# Mutating a minibinder against SecB

Target, the protein-export protein SecB from Alphaproteobacteria: MVDKKANGTAAPETQVQAPLVVNAQYVKDLSFENPAPLANIMNNEERPSISIHIEAQAHNIAEQSFEVVLRIRVDAKRKEAQVFLLDLEYAGAFTIGSEVPEEYIRPILMIECPRILFPFARNIVAMTTQEGGYPALLLTPVDFADLYQRQAAQEPAQEEKTQQDKASDQEIIQ

Starting 64-residue minibinder: SYDELAEIIKARYREAGVKAEIKSYEDEDGNLVIYYEEDGIIYWLIIDPNGEFRIGKEIKIDDY

A model of the two together, with the target as the first chain:
Amino acid sequence: MVDKKANGTAAPETQVQAPLVVNAQYVKDLSFENPAPLANIMNNEERPSISIHIEAQAHNIAEQSFEVVLRIRVDAKRKEAQVFLLDLEYAGAFTIGSEVPEEYIRPILMIECPRILFPFARNIVAMTTQEGGYPALLLTPVDFADLYQRQAAQEPAQEEKTQQDKASDQEIIQ
Amino acid sequence: SYDELAEIIKARYREAGVKAEIKSYEDEDGNLVIYYEEDGIIYWLIIDPNGEFRIGKEIKIDDY
Repeated sequence: MVDKKANGTAAPETQVQAPLVVNAQYVKDLSFENPAPLANIMNNEERPSISIHIEAQAHNIAEQSFEVVLRIRVDAKRKEAQVFLLDLEYAGAFTIGSEVPEEYIRPILMIECPRILFPFARNIVAMTTQEGGYPALLLTPVDFADLYQRQAAQEPAQEEKTQQDKASDQEIIQ
Repeated sequence: SYDELAEIIKARYREAGVKAEIKSYEDEDGNLVIYYEEDGIIYWLIIDPNGEFRIGKEIKIDDY
């Protein structure tokens, strides 16, 4: 009887609805420990070694709404003595369009969302290290697709997904 | 137990072609941490007690 959607011009709003919306971005936490800046800046005997820890996590805020947290920790040491420690949690709130198939939600959250957040987090790391009196640390781009495919596909979600589908709409990982 | 879960996940990494030694431990917050090193990069999967997980990597630079 009524087939107007089939015969009518598709509403542009339906056709242009974004599959991913960035509702907000923010520093969730930032700490910088610089215990001996003068001594460390003046020390030319040993170059410090840097460990860079990059981590992504997502959790549900509400239906179709998620927070993605990109954590970056930079630990600079000479042997076992800490030169500086930077620990940043940079996050965003995202809405995923209801037309996005369920199997794509986790890749969007763990690949595309961190990719969007990373340039901002990278800038904060560079500016913070520079203001600490050190050469600005400009992080190289991270291949979040590679990271996701290496790690998240190995998590037990396939075997435990059957049980998790009963308990939660977060079929994610696990 | 975490030991059983850890062995299942390690087997999956080996099936996916990871040749490095795959290690695991339970951290101080009760998370299961599984990790390995490849080409100077440490990759890990962290699973919390609720079954949610995090993925990450660590890069080391010796000439800062």

The binder's fourth strand paired with the target strand spanning Ser49 to Gln57. Its first helix and sheet met the target helix around Arg150 and Gln154, while its terminal Tyr64 lay among target Pro48, Ile50, Phe84, Tyr134, Pro135 and Leu137.

All structures and binding effects here came from computational prediction, not laboratory testing. Mutations refer to the binder, and each mutant was built on and compared with the baseline, the best design up to that point.

## 1. p.Leu45Phe + p.Ile61Val

This mutant ranked far lower, with no reliable binding pose. Leu45, on the third strand, had touched target Glu155, and Ile61 had paired through its backbone with target Ile50. Neither mutation could be blamed individually, and both were dropped.

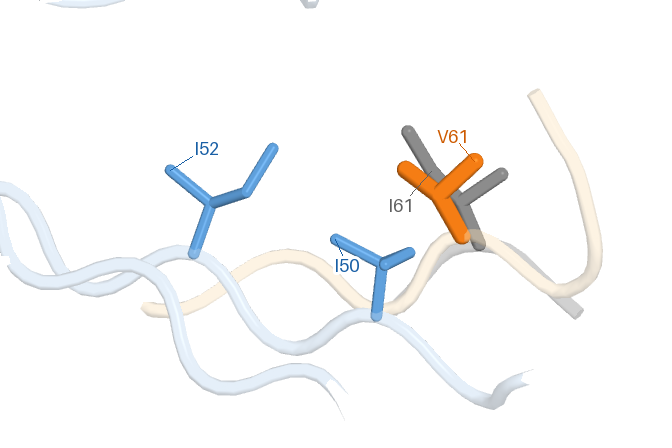
The p.Ile61Val site beside target Ile50 and Ile52, with the old side chain gray, the new one orange and target residues blue. Here and below, any dashes link polar atoms that lie close in one sampled model; a bond that most other predictions lack is treated as absent in the text.

## 2. p.Lys57Leu

Predicted binding was stronger, and this became the baseline. Lys57, on the fourth strand, had hydrogen-bonded to target Ile54 through its backbone. Leucine kept that pairing and added side-chain packing against Ile54, probably because a branched hydrocarbon suited this nonpolar surface better than a charged amine.

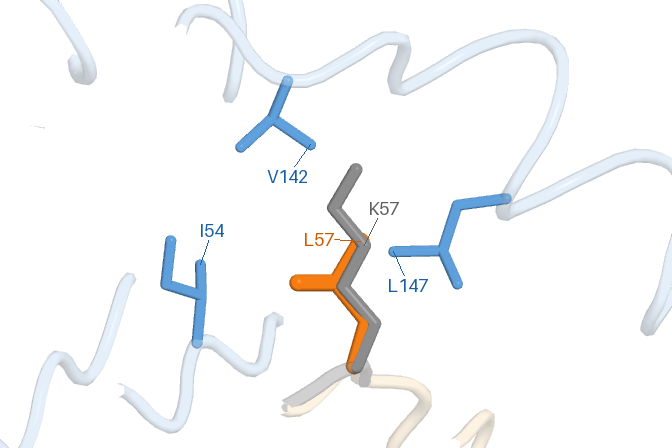
The p.Lys57Leu site with target Ile54, Val142 and Leu147.

## 3. p.Asp63Asn

The ranking was essentially unchanged, so the baseline stood. In the binder's tail, Asp63 had only grazed target Arg47 and Pro48; asparagine did likewise and also brushed Ser49. The negative charge apparently mattered little despite the nearby arginine.

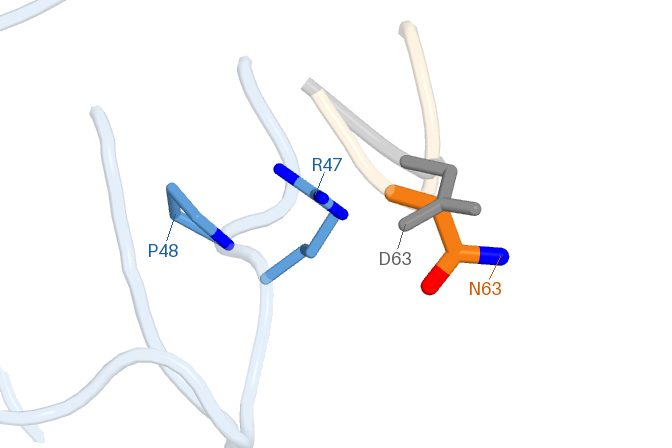
The p.Asp63Asn site with target Arg47 and Pro48.

## 4. p.Tyr13Trp + p.Ala16Gly

This pair in the first helix ranked about level and was not kept. Tryptophan replaced Tyr13's hydrogen bond to target Gln151 with packing on that residue, while glycine gave up Ala16's faint touch on target Gln154. The effects may have been small or may have cancelled.

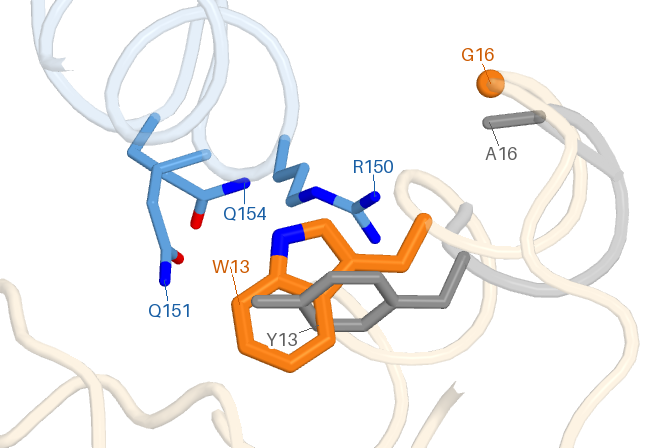
The p.Tyr13Trp and p.Ala16Gly sites with target Arg150, Gln151 and Gln154.

## 5. p.Leu57Tyr

Predicted binding became much weaker, so leucine stayed. Tyrosine preserved the pairing and packing with target Ile54 and also reached Val142 and Leu147. Those extra contacts did not explain the decline, though a bulky ring with a polar hydroxyl may have fitted this nonpolar patch poorly.

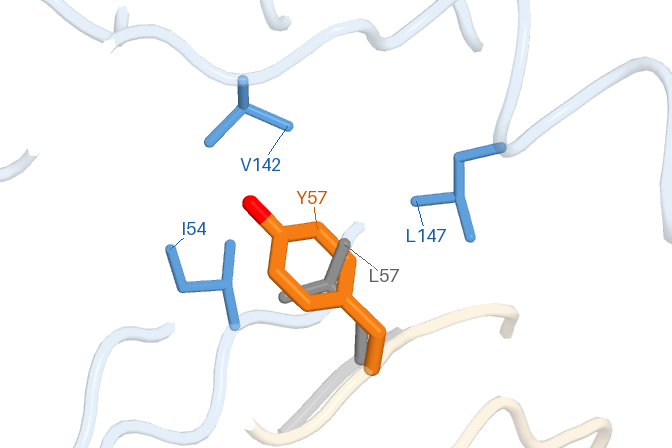
The p.Leu57Tyr site with target Ile54, Val142 and Leu147.

## 6. p.Tyr43Phe + p.Ile46Arg

The double mutant on the third strand ranked lower and was discarded. Phe43 packed against target Arg150 as tyrosine had. Where Ile46 had skimmed target Glu55, arginine formed a salt bridge but also approached the like-charged target Arg71.

Elsewhere, binder Leu45 and Phe53 gained packing on target Gln154, while binder Tyr13 lost its bond to Gln151 and binder Ile55 left Met110 and Tyr148. This comparison could not apportion the loss.

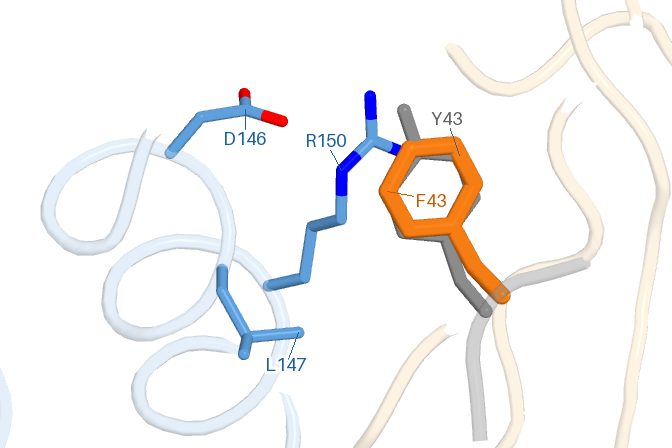
The p.Tyr43Phe site with target Asp146, Leu147 and Arg150.

## 7. p.Glu58Tyr

Tyrosine gave weaker predicted binding and was not adopted. Glu58, on the fourth strand, had hydrogen-bonded to target Ser51 and packed against His53. The ring retained both interactions and added packing on Ser51, so the contacts offered no clear explanation.

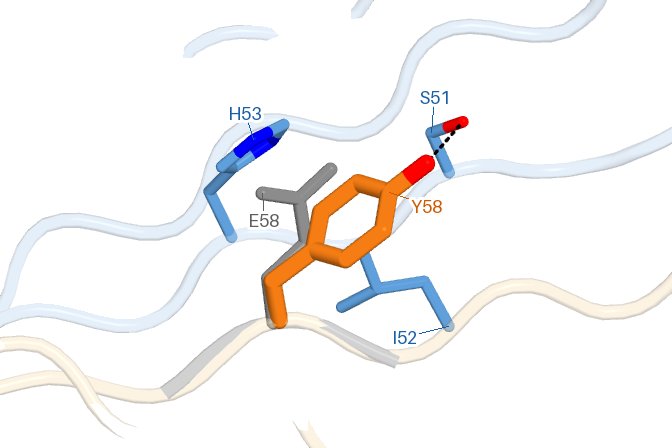
The p.Glu58Tyr site with target Ser51, Ile52 and His53.

## 8. p.Arg12Val + p.Glu58His

The ranking fell sharply, no trustworthy pose emerged, and the baseline remained. Helical Arg12 had rested on target Gln154, and Glu58 had engaged target Ser51 and His53. Valine is short and a poor helix former, and histidine lacks the carboxylate, so either might have contributed.

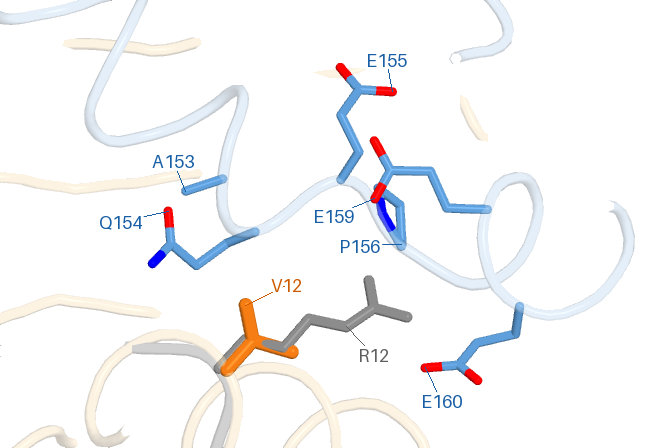
The p.Arg12Val site, overlaid on the earlier design's pose, with target Ala153, Gln154, Glu155 and Pro156.

## 9. p.Ile8Ala + p.Asp63Ser

Predicted binding hardly moved, and neither mutation was retained. Helical position 8 made no lasting target contact with either side chain. Ser63 brushed only target Arg47, and binder Tyr64 lost its backbone bond to target Pro48. Position 63 again seemed tolerant of a small neutral residue.

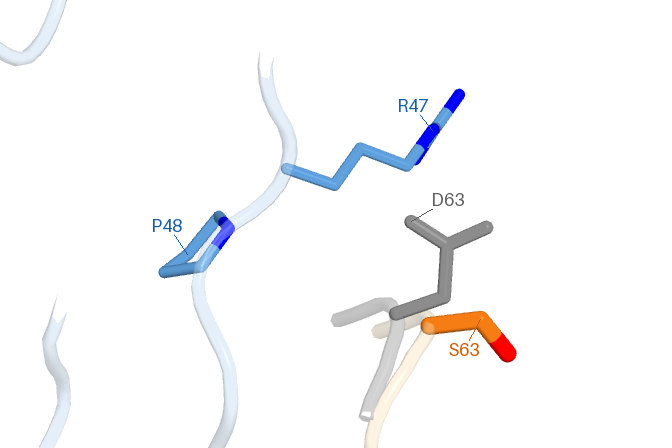
The p.Asp63Ser site with target Arg47 and Pro48.

## 10. p.Tyr43Phe

Alone, this mutation also ranked lower and was set aside. Both rings packed on target Arg150, so the contacts revealed no cause, but the hydroxyl presumably suited these polar surroundings. The decline in mutant 6 therefore need not have come from binder Arg46.

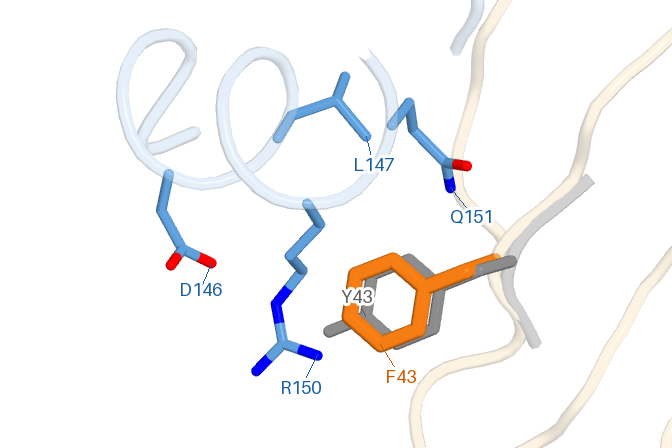
The p.Tyr43Phe site with target Asp146, Leu147, Arg150 and Gln151.

## 11. p.Ile46Tyr

This mutant ranked higher and joined Leu57 in the baseline. Tyrosine only brushed target His53 and Glu55, where isoleucine had brushed Glu55, but the pose shifted. Binder Tyr13 switched its hydrogen bond from target Gln151 to the Arg150 backbone, and binder Tyr43 and Leu45 gained packing on target Leu147 and Gln154, respectively.

Binder Ile55 meanwhile lost its pairing with target Ala56 and its packing on Met110. The benefit plausibly came from this reseating against the target helix.

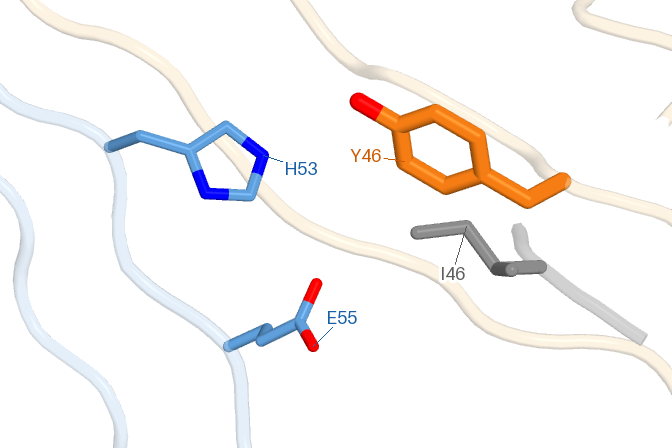
The p.Ile46Tyr site with target His53 and Glu55.

## 12. p.Tyr13Trp

On this baseline, predicted binding was far weaker, and tyrosine stayed. Tryptophan still packed on target Gln154 but lost the bond to the Arg150 backbone. Binder Arg12 and Phe53 lost their bonds to the target helix too, and binder Ile55 returned to target Ala56 and Met110.

Since tryptophan had been tolerated alongside Gly16 in mutant 4, Tyr13 may have become important only in the shifted pose.

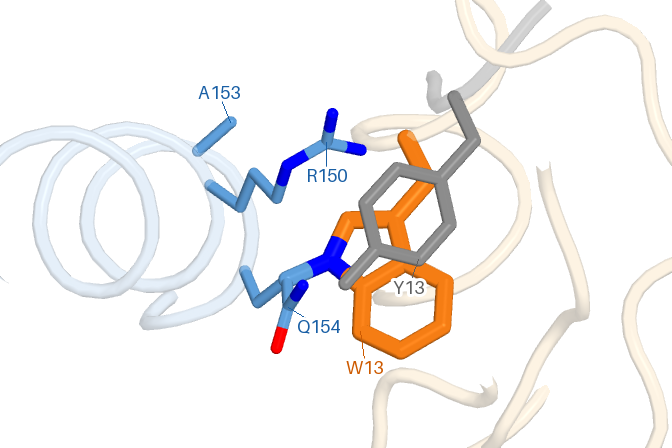
The p.Tyr13Trp site with target Arg150, Ala153 and Gln154.

## 13. p.Trp44Tyr

The mutant ranked below the baseline and was dropped. Both aromatics packed against target His53 from the third strand. Tryptophan's broader ring may have covered the histidine better, although the contacts did not distinguish them.

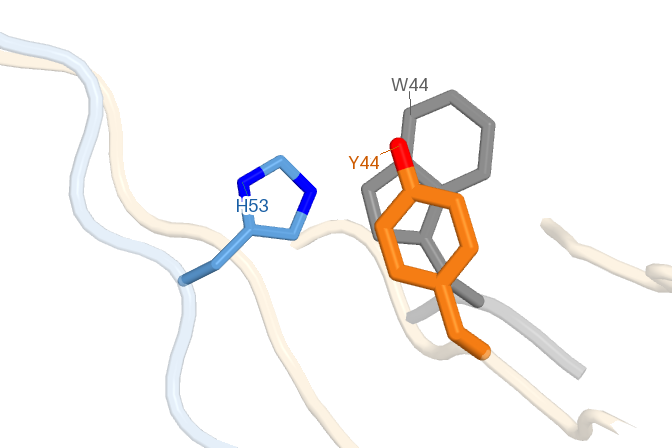
The p.Trp44Tyr site with target His53.

## 14. p.Lys60Trp

Predicted binding weakened greatly, so lysine remained. Lys60, on the fourth strand, had just grazed target Ile50, whereas tryptophan packed on Ile50 and Ser51. However, binder Arg12 and Tyr13 lost their hydrogen bonds to the target helix, and binder Leu45 left Gln154. Local bulk seemed to have disturbed the distant end of the interface.

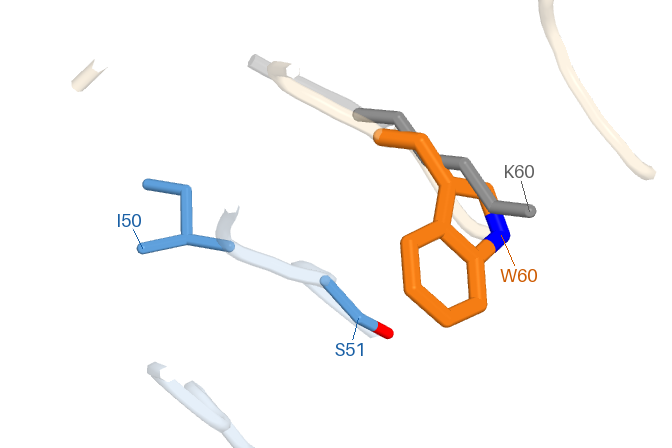
The p.Lys60Trp site with target Ile50 and Ser51.

## 15. p.Glu38Ala + p.Tyr64Trp

Together these ranked higher, and both entered the baseline. On the second strand, alanine surrendered Glu38's salt bridge to target Arg150. In the tail, tryptophan lost tyrosine's hydrogen bond to the target Pro135 backbone but kept the surrounding packing and extended it to Phe84.

The larger ring may have filled that hydrophobic pocket better, but neither mutation was tried alone.

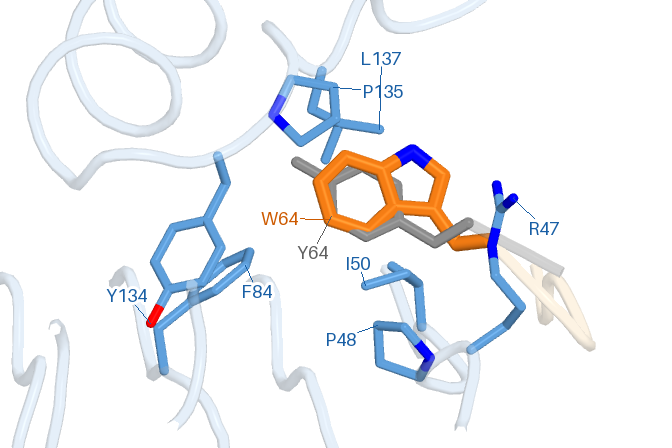
The p.Tyr64Trp site with target Arg47, Pro48, Ile50, Phe84, Tyr134, Pro135 and Leu137.

## 16. p.Tyr36Asn

This mutant ranked much lower and was not carried forward. Tyr36 had hydrogen-bonded to target Arg150 from the second strand; asparagine, probably too short, made no stable target contact. Binder Tyr13 and Ile55 also lost their holds on Arg150, with Ile55 returning to target Ala56 and Met110.

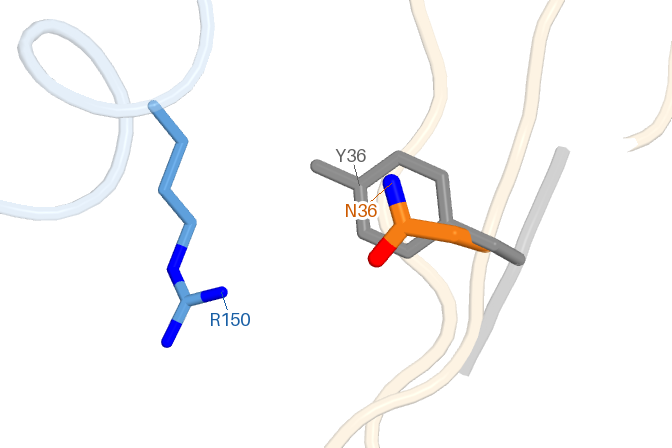
The p.Tyr36Asn site with target Arg150.

## 17. p.Arg12Lys + p.Ile55Val

Much weaker predicted binding left the baseline in place. Lys12 abandoned arginine's packing and backbone bond at target Gln154 for packing on Ala157 and a salt bridge with Glu160. On the fourth strand, Val55 kept target Leu147 and Gln151 but no longer reached Arg150. Both conservative swaps thus shed target-helix contacts, though their separate costs were unknown.

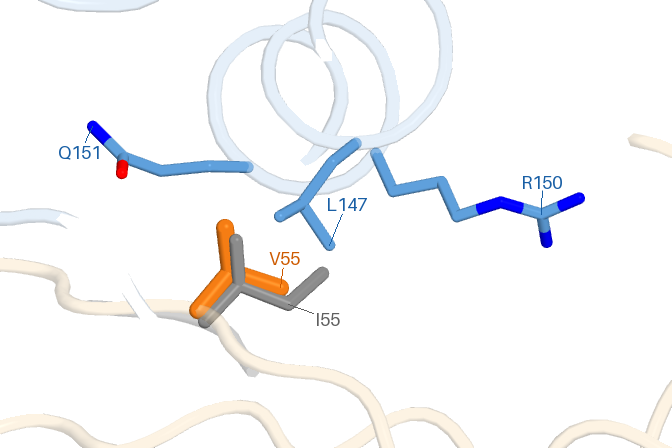
The p.Ile55Val site with target Leu147, Arg150 and Gln151.

## 18. p.Glu58Met

Methionine ranked far lower and was discarded. It packed on target His53 but lost glutamate's hydrogen bonds to Ser51 and His53, while binder Tyr13 and Phe53 lost theirs to the target helix. Because tyrosine had also lowered the ranking despite bonding to Ser51, the carboxylate itself probably mattered.

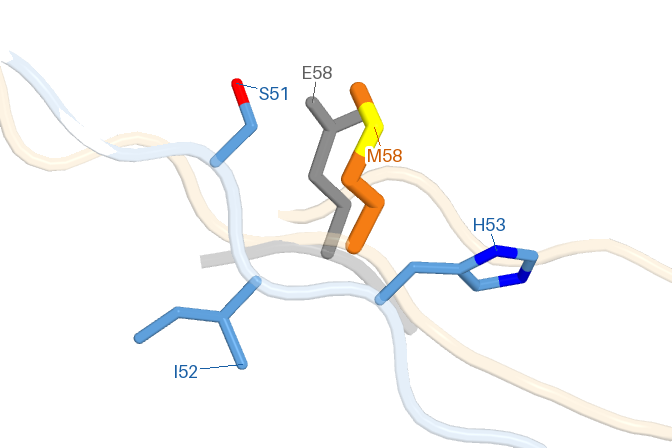
The p.Glu58Met site with target Ser51, Ile52 and His53.

## What SecB asked of a binder

Mutant 15 was the best overall, ranking far above the start with a confidently predicted interface. It carried p.Glu38Ala + p.Ile46Tyr + p.Lys57Leu + p.Tyr64Trp.

Final sequence: SYDELAEIIKARYREAGVKAEIKSYEDEDGNLVIYYEADGIIYWLYIDPNGEFRIGLEIKIDDW

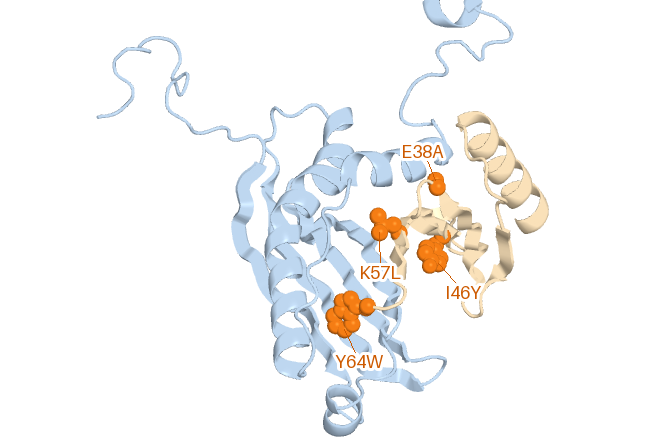
The final complex, with the target pale blue, the binder pale orange and side chains differing from the start as orange spheres.

Along the target strand, the predictions favored backbone pairing from binder positions 57, 59 and 61, with a compact hydrophobe, Leu57, against target Ile54 and Leu147. They preferred binder Glu58 beside target Ser51 and His53, and the aromatics Trp44 and Tyr46 near His53. A large terminal aromatic occupied the target pocket around Phe84 and Tyr134, although tryptophan's advantage was never isolated.

At the target helix, they favored binder tyrosines at 13, 36 and 43, which finally hydrogen-bonded to the target's Arg150 backbone, Arg150 and Asp146, respectively. Binder Arg12, Phe53 and Ile55 completed that surface, while the salt bridge from position 38 appeared dispensable.

The predictions argued against bulky rings at binder positions 57 and 60, replacing Glu58 or those tyrosines, and gaining local contacts at the expense of the hold on target Arg150 to Gln154.